A phenylalanine on a strand of the target, a YwqK family antitoxin from Hymenobacteraceae, lies against several side chains of the starting design, a 71-residue helical minibinder. All structures and binding effects described here are computed and have yet to be confirmed by experiment.

Target: METPYKLSFKKKRNWLWIPVLTLFLGVSSPAQAWPWQWNRFDKKEFKTGRWRTFHDADSKVLHYKGRYRHGKEVGSWKTYTADGKLYFTEKIRRRKESIKTVYYHPNGKVSHRGTAFLKDAEHGGVHFYWDGDWEYFDESGKPIGIKKFVKGEPSTKDPVPRQ

Starting binder: MSRNPLDKMIQKLKRIVNRILRRLNRFYYAGEHGDPNSDEPMAQFIVEMREMIADVRQLIESIERNLRKQQ

Here is the predicted structure of the unmutated complex.
């Protein structure tokens, strides 16, 4: 089996690419246009509207997409694998500080789902953790069981069939 | 009443940092409690490094604009 050689990757690594990255900031300057345009900023320079990014530099393989409001993620978000399969979705509920999350098997069926919380912490950070019942399914869509989380700590190593 | 450019830059920084922290923790949970044979959580994190760079670039541009306005 061939391993990716970081040597060929690393020999092009140098400090001169920083100015190139700075120039890309200027290219992303907002154009005030239709609300359905992608990747725009509001007048205060916060991300707004629908946004997407890609796995590749040619923008042909979608990585994830969703919406921002005043620089905060809102609504539904979808994330894809490099081969174009839906990996997971998030439904962001800002008032509840929670995220309804669904992960998928490569065949498109639900793998597991549950709730994550994203709460502000003192000193400007965030607390992100899985909490409550997380349901697990096999590749045929049959339930495997539940993992219960309490502030990110699972109650069992493996899912337990619901009693 | 906080309308000055510094407050706006601080708010943007907080949003970028918090997004990064959330994404790091999200991939931790996906790796620890998802399919144990999958390398997808790591692959996702590596690709998202580009988004983190774009967020930092956007912040740098915002800082530069605000510094120019103060001259």
């Amino acid at each position: 089996m061939e391993t990716p050689y970081k040597l060929s990757f690393k020999k092009k690594r140098n400090w001169l690419w920083i100015p190139v990255l700075t120039l890309f900031l200027g290219v992303s300057s907002p154009a005030q246009a239709w609300p359905w345009q992608w990747n725009r900023f509001d007048k205060k320079e916060f991300k707004t509207g629908r946004w997407r990014t890609f796995h590749d530099a040619d923008s042909k393989v979608l990585h994830y997409k969703g919406r921002y409001r005043h620089g905060k993620e809102v609504g539904s978000w979808k994330t894809y694998t490099a081969d174009g399969k839906l990996y997971f979705t998030e439904k962001i509920r800002r008032r509840k500080e929670s995220i309804k999350t669904v992960y998928y098997h490569p065949n498109g069926k639900v793998s597991h789902r549950g709730t994550a919380f994203l709460k502000d912490a003192e000193h400007g950070g965030v607390h992100f953790y899985w909490d409550g019942d997380w349901e697990y399914f096999d590749e045929s869509g049959k339930p495997i069981g539940i993992k219960k989380f309490v502030k990110g700590e699972p109650s069992t190593k493996d899912p337990v069939p619901r009693q | 009443m906080s309308r000055n450019p510094l407050d706006k830059m601080i708010q943007k920084l907080k949003r970028i940092v918090n997004r990064i922290l959330r994404r790091l923790n999200r991939f931790y949970y996906a790796g620890e409690h998802g399919d144990p044979n999958s390398d997808e959580p790591m692959a996702q994190f590596i690709v998202e490094m580009r988004e983190m760079i774009a967020d930092v670039r956007q912040l740098i541009e915002s800082i530069e604009r605000n510094l120019r306005k103060q001259q």

That phenylalanine, target F128, meets binder R22, N25, R26 and Y29 on helix 1. Binder helix 2 runs past target Y87, H63 and Y64. Each trial makes replacements in the binder and is compared with the reference, the best design so far.

## Trial 1

E40D with R57A is predicted to be severely damaging. Binder E40, in helix 2, rests against target T81 and Y87, while R57 has no lasting contact. The shorter aspartate may not reach that surface, but the variant cannot be placed reliably, so the cause is uncertain.

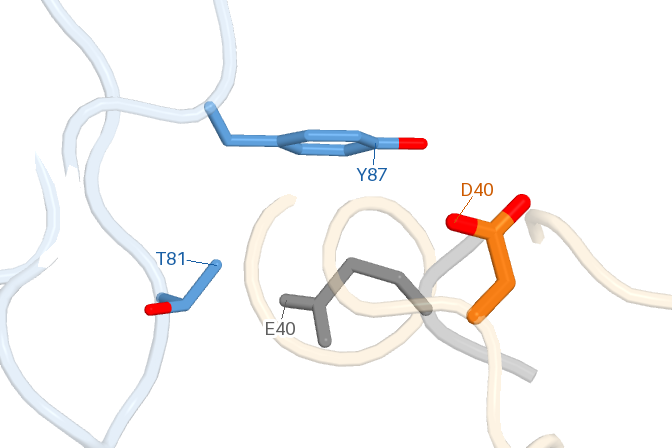
E40D near target T81 and Y87, overlaid on the earlier pose, with the old side chain gray, the new one orange and target residues blue. These views use one predicted model apiece and draw its polar contacts as dashes; a bond that most other predictions lack is treated as absent in the text.

## Trial 2

With Y29W and S62D, predicted affinity is far lower. Binder Y29 nestles among target F128, Y129, W130 and G152, where tryptophan may be too bulky. At the other end, aspartate replaces a serine grazing target E45 and could be repelled. No dependable model of the complex emerges to test either idea.

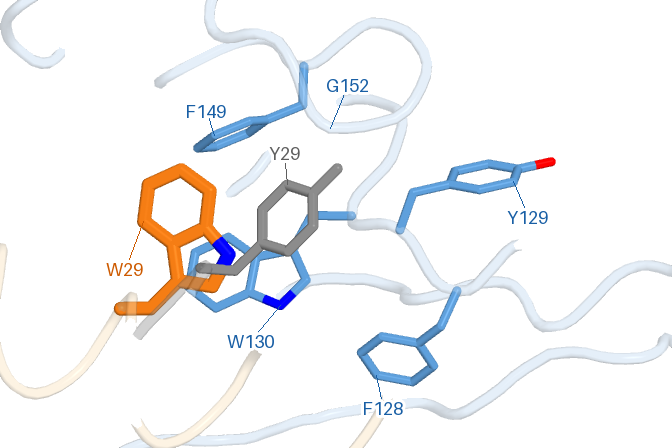
Y29W with target F128, Y129, W130 and G152.

## Trial 3

The helix 2 pair A43I and V47L is superior by the score and becomes the reference. Binder L47 lies against target H55 and H63, as valine did, and position 43 still has no persistent contact. The binder shifts, its R23 gaining a hydrogen bond to target Y68 and its E51 meeting target T53. The larger hydrophobic side chains may seat the helix better, though their contributions cannot be separated.

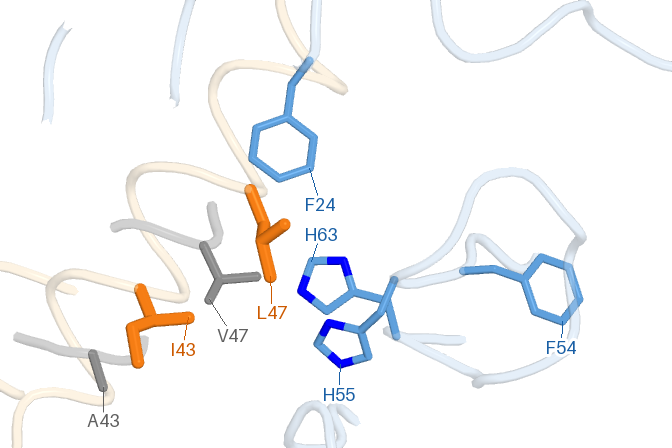
V47L and A43I with target F54, H55 and H63.

## Trial 4

E32D and P36M together are far inferior by the score. Binder E32 has no regular partner, and the loop residue P36 only brushes target K11, so the contacts do not explain the result. The variant has no trustworthy placement. Losing a rigid proline, or adding a helix-disfavoring aspartate, might disturb the turn between the helices.

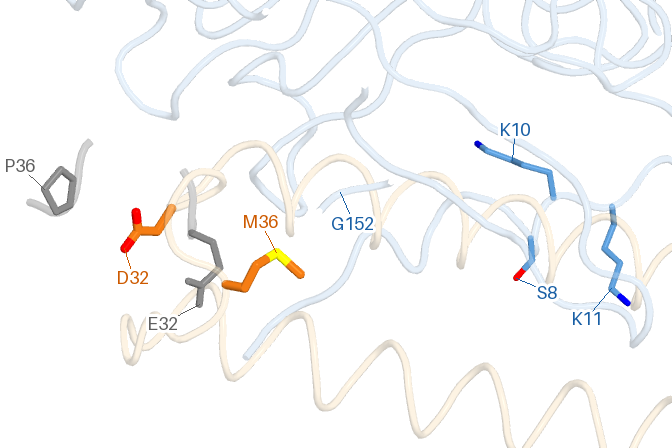
E32D and P36M near target K10, K11 and G152.

## Trial 5

Predicted affinity falls sharply with K12F, N37D and I46T. In helix 1, F12 still touches target F46 but cannot form the lysine's salt bridge to target E45. Binder positions 37 and 46 have little target contact before or after, although a polar threonine could weaken the binder's own packing. Hydrogen bonds from binder R19 to the target G71 backbone and from R23 to target Y68 also disappear.

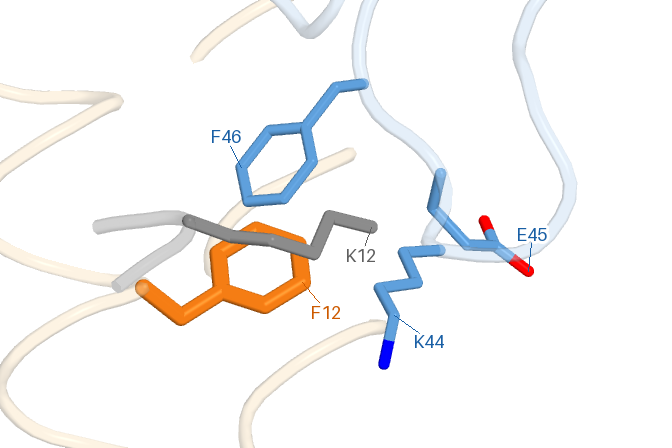
K12F beside target K44, E45 and F46.

## Trial 6

L21M, M49F and I53V are predicted to be tolerated, and the reference stays. Binder L21 and M49 give up only glancing contacts, the former with target G125 and V126, and position 53 remains uninvolved. All the replacements stay hydrophobic and lie largely outside the interface, which probably explains the lack of effect.

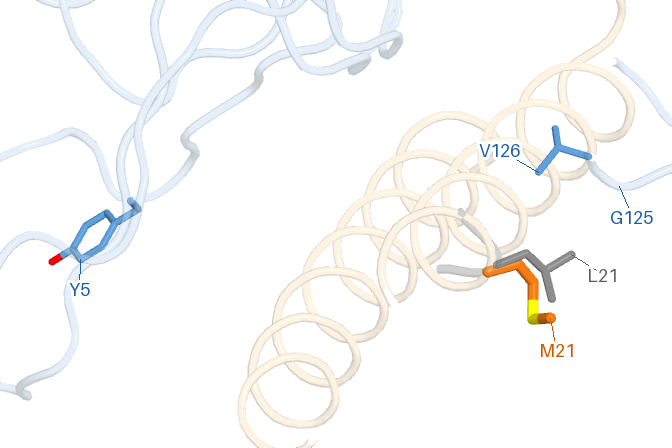
L21M near target G125 and V126.

## Trial 7

Combining R26M with L47W is predicted to be highly damaging. Binder R26 lies on target F88 and F128 and pairs with target E90, a polar interaction that methionine cannot supply. Tryptophan may also overfill the space beside target H55 and H63. The variant's position is unresolved, leaving both explanations open.

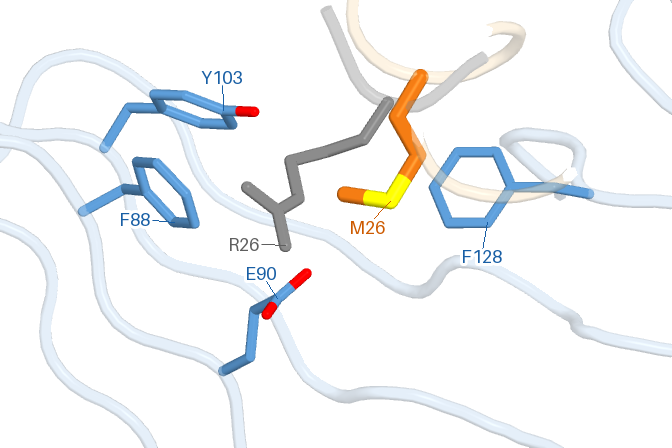
R26M overlaid on the earlier pose, with target F88, E90, Y103 and F128.

## Trial 8

R19P, R22M and S62R give much lower predicted affinity. Binder P19 lacks the arginine's contacts with target Y68 and E73 and its hydrogen bond to the G71 backbone, and proline probably distorts helix 1. Binder M22 still touches target L118 but has no salt bridges to E73 and E90. Binder R62 drops the serine's hydrogen bond to target E45, and the whole binder moves.

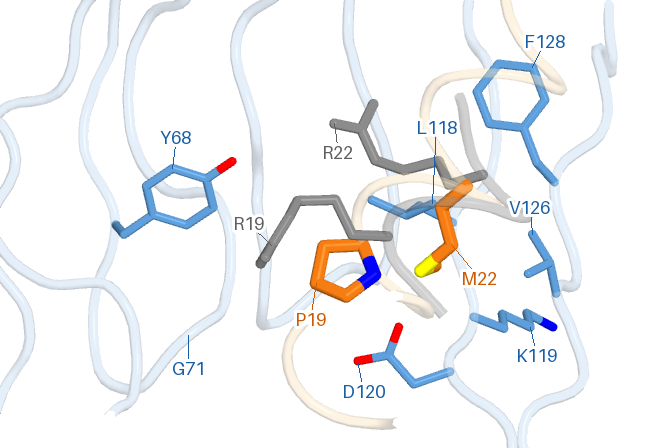
R22M and R19P with target Y68, G71, L118, V126 and F128.

## Trial 9

The variant carrying R23Q and R65K is inferior by the score. Binder R23 forms hydrogen bonds with target Y64 and Y68 and a salt bridge with E73, while binder R65 pairs with target E45. Neither new side chain holds a contact, and the binder repositions. The lost charge at 23 and shorter reach at 65 are both plausible causes.

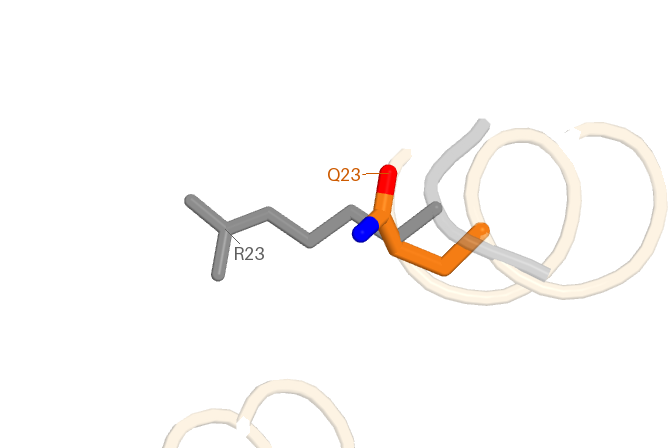
R23Q, with the old binder overlaid on the new pose and no target residue near enough to draw.

## Trial 10

P36K, E40P and R65V are predicted to do substantial damage. Binder position 40 leaves target T81 and Y87, V65 cannot pair with target E45, and K36 finds no partner. Moving a proline from the loop into helix 2 may reshape the turn. The binder shifts, and its K12 and R15 lose contacts with target F46, H70 and G71.

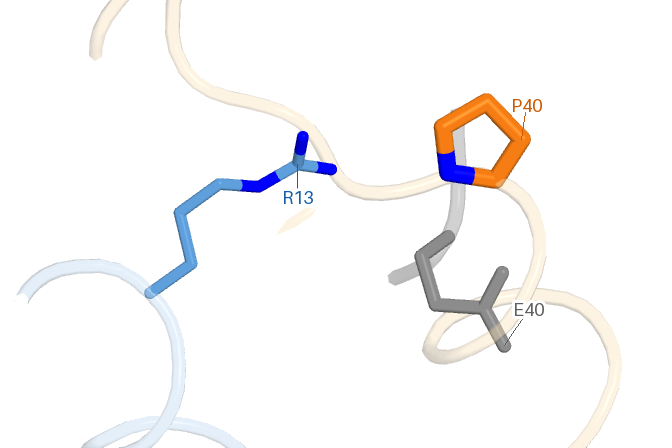
E40P near target R13, with the old binder overlaid on the new pose.

## Trial 11

Predicted affinity is essentially unchanged by R26H and Q58H, so neither is kept. Binder H26 still lies on target F88 and F128, trades the E90 salt bridge for a hydrogen bond and adds contacts with target T101 and Y103. Binder H58 touches target F41, as glutamine did. A flat, polar group apparently can stand in for arginine at 26. Binder K12 also exchanges its salt bridge to target E45 for a hydrogen bond to the K44 backbone.

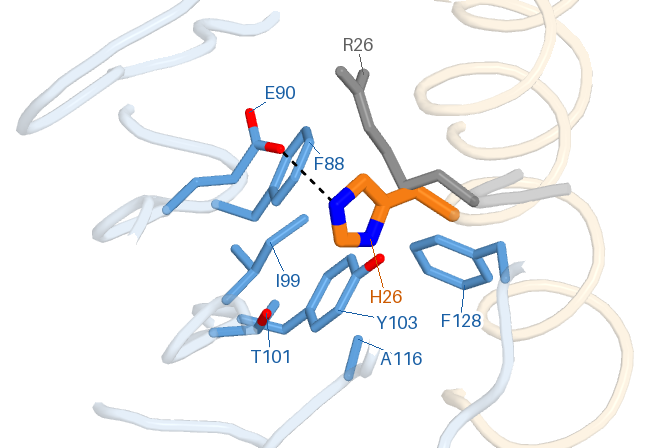
R26H among target F88, E90, T101, Y103 and F128.

## Trial 12

By the score, E51D with A54V and S62D is greatly inferior. The shorter binder D51 makes a hydrogen bond to target Y64 but no longer packs against it or T53, and V54 makes no sustained contact. Binder D62 puts a negative charge beside target E45, formerly the serine's hydrogen-bond partner. Repulsion would fit trial 2 as well, although S62D is never tested alone.

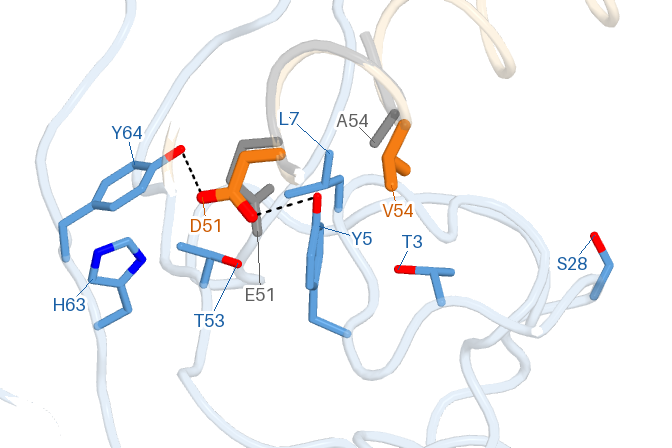
E51D and A54V near target T53, H63 and Y64.

## Trial 13

N18D, N25Q and E48D are predicted to be advantageous, and all pass into the new reference. Binder Q25 keeps the contact with target F128 and adds hydrogen bonds to the backbone of target V126 and F128. Binder D18 retains target V126 but leaves G125, and position 48 still only skims target H63 and Y64. Glutamine's extra reach is a plausible source of the gain, but no variant isolates it.

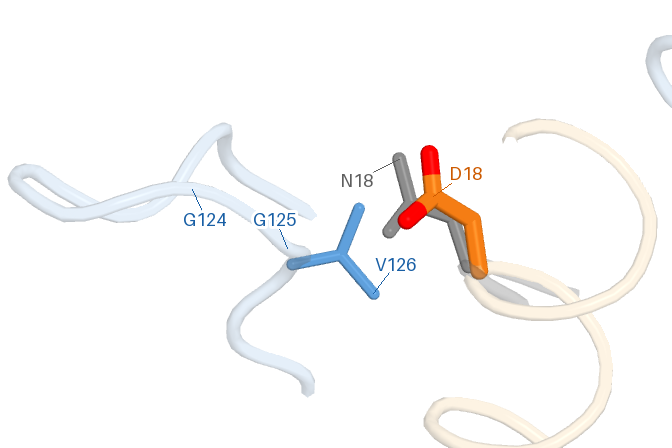
N18D beside target G124, G125 and V126.

## Trial 14

K8R with R50K is predicted to be tolerated, leaving the reference in place. Binder R8 adds target F46 to the existing K44 contact. Binder K50 loses the arginine's packing on target L23 and its hydrogen bonds to the F54 and H55 backbone. Either the effects offset each other or these contacts matter little.

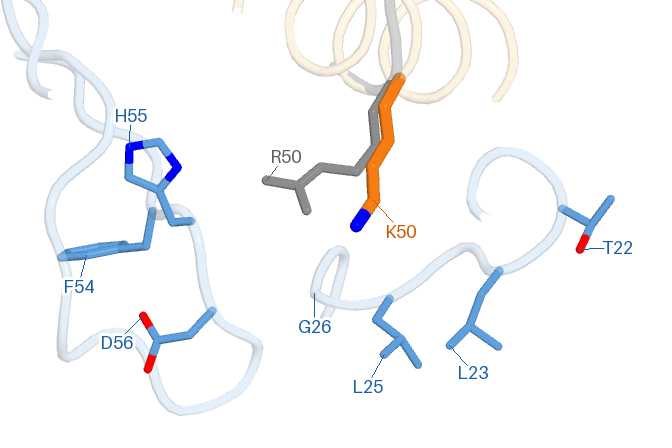
R50K near target L23, F54 and H55.

## Trial 15

Predicted affinity is lower with K12E, E40Q and S62L. Binder Q40 preserves the contacts with target T81 and Y87. The charge reversal at binder position 12 removes the salt bridge to target E45, and L62 touches E45 without the serine's hydrogen bond. The binder shifts, perhaps because this acidic residue is left without its polar partners.

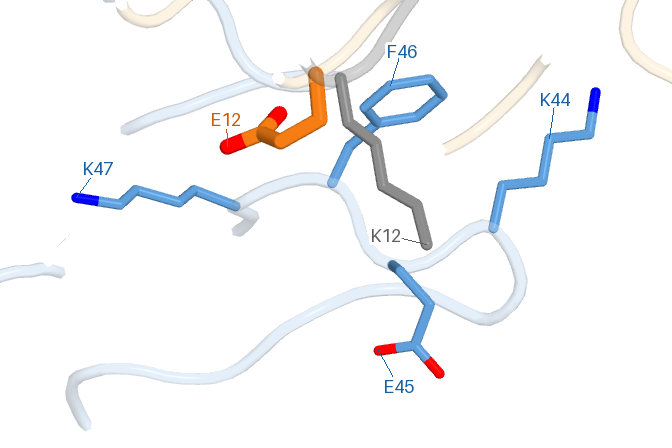
K12E with target K44, E45, F46 and K47.

## Trial 16

D35N plus P41A is predicted to be damaging. In the binder loop, N35 gains a backbone hydrogen bond with target S111 and touches target Y136, while position 41 remains at the fringe of target Y87. The binder moves, and these contacts do not account for the decline. Removing proline may loosen the start of helix 2.

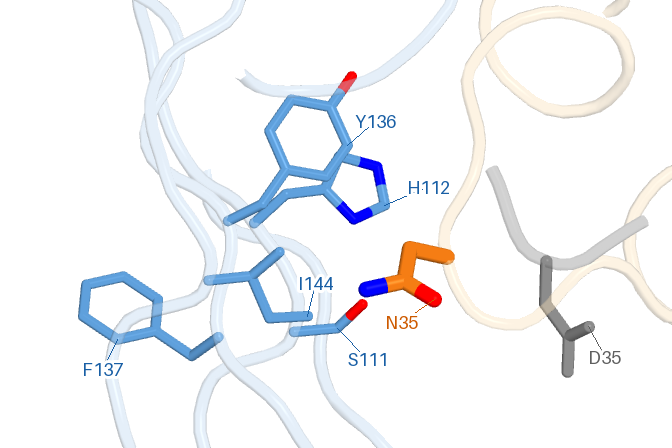
D35N near target S111, H112 and Y136.

## The resulting design

The best design is that of trial 13, carrying A43I, V47L, N18D, N25Q and E48D. Its predicted affinity is far higher than that of the starting binder, and its interface is modelled with confidence.

Final binder: MSRNPLDKMIQKLKRIVDRILRRLQRFYYAGEHGDPNSDEPMIQFILDMREMIADVRQLIESIERNLRKQQ

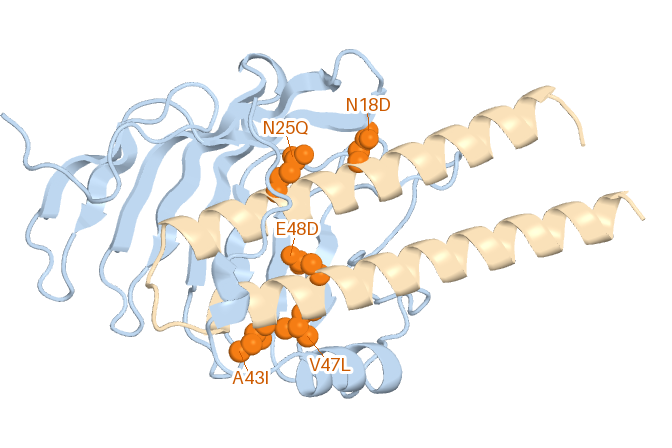
The final complex, with the target pale blue, the binder pale orange and side chains that differ from the start as orange spheres.

## What the predictions favor

Because replacements come in groups, these preferences are inferences. On binder helix 1, the predictions favor tyrosine at 29 and glutamine at 25 against target F128, with arginine or histidine at 26 to combine packing with a polar bond to target E90. Arginines at 22 and 23 complement target E73. Binder R15, against target F46, and H33, against target W130 and F149, also carry the interface but are never varied.

On binder helix 2, the favored side chains are leucine at 47 against target H55 and H63, together with isoleucine at 43, and full-length glutamates at 40 and 51 to reach target Y87 and Y64. Target E45 appears to prefer positive or hydrogen-bonding neighbors, such as binder K12 and S62.

The predictions argue against acidic residues beside target E45, tryptophan at binder positions 29 or 47, stripping the arginines from the middle of helix 1, adding prolines to the helices, and removing those at 36 and 41.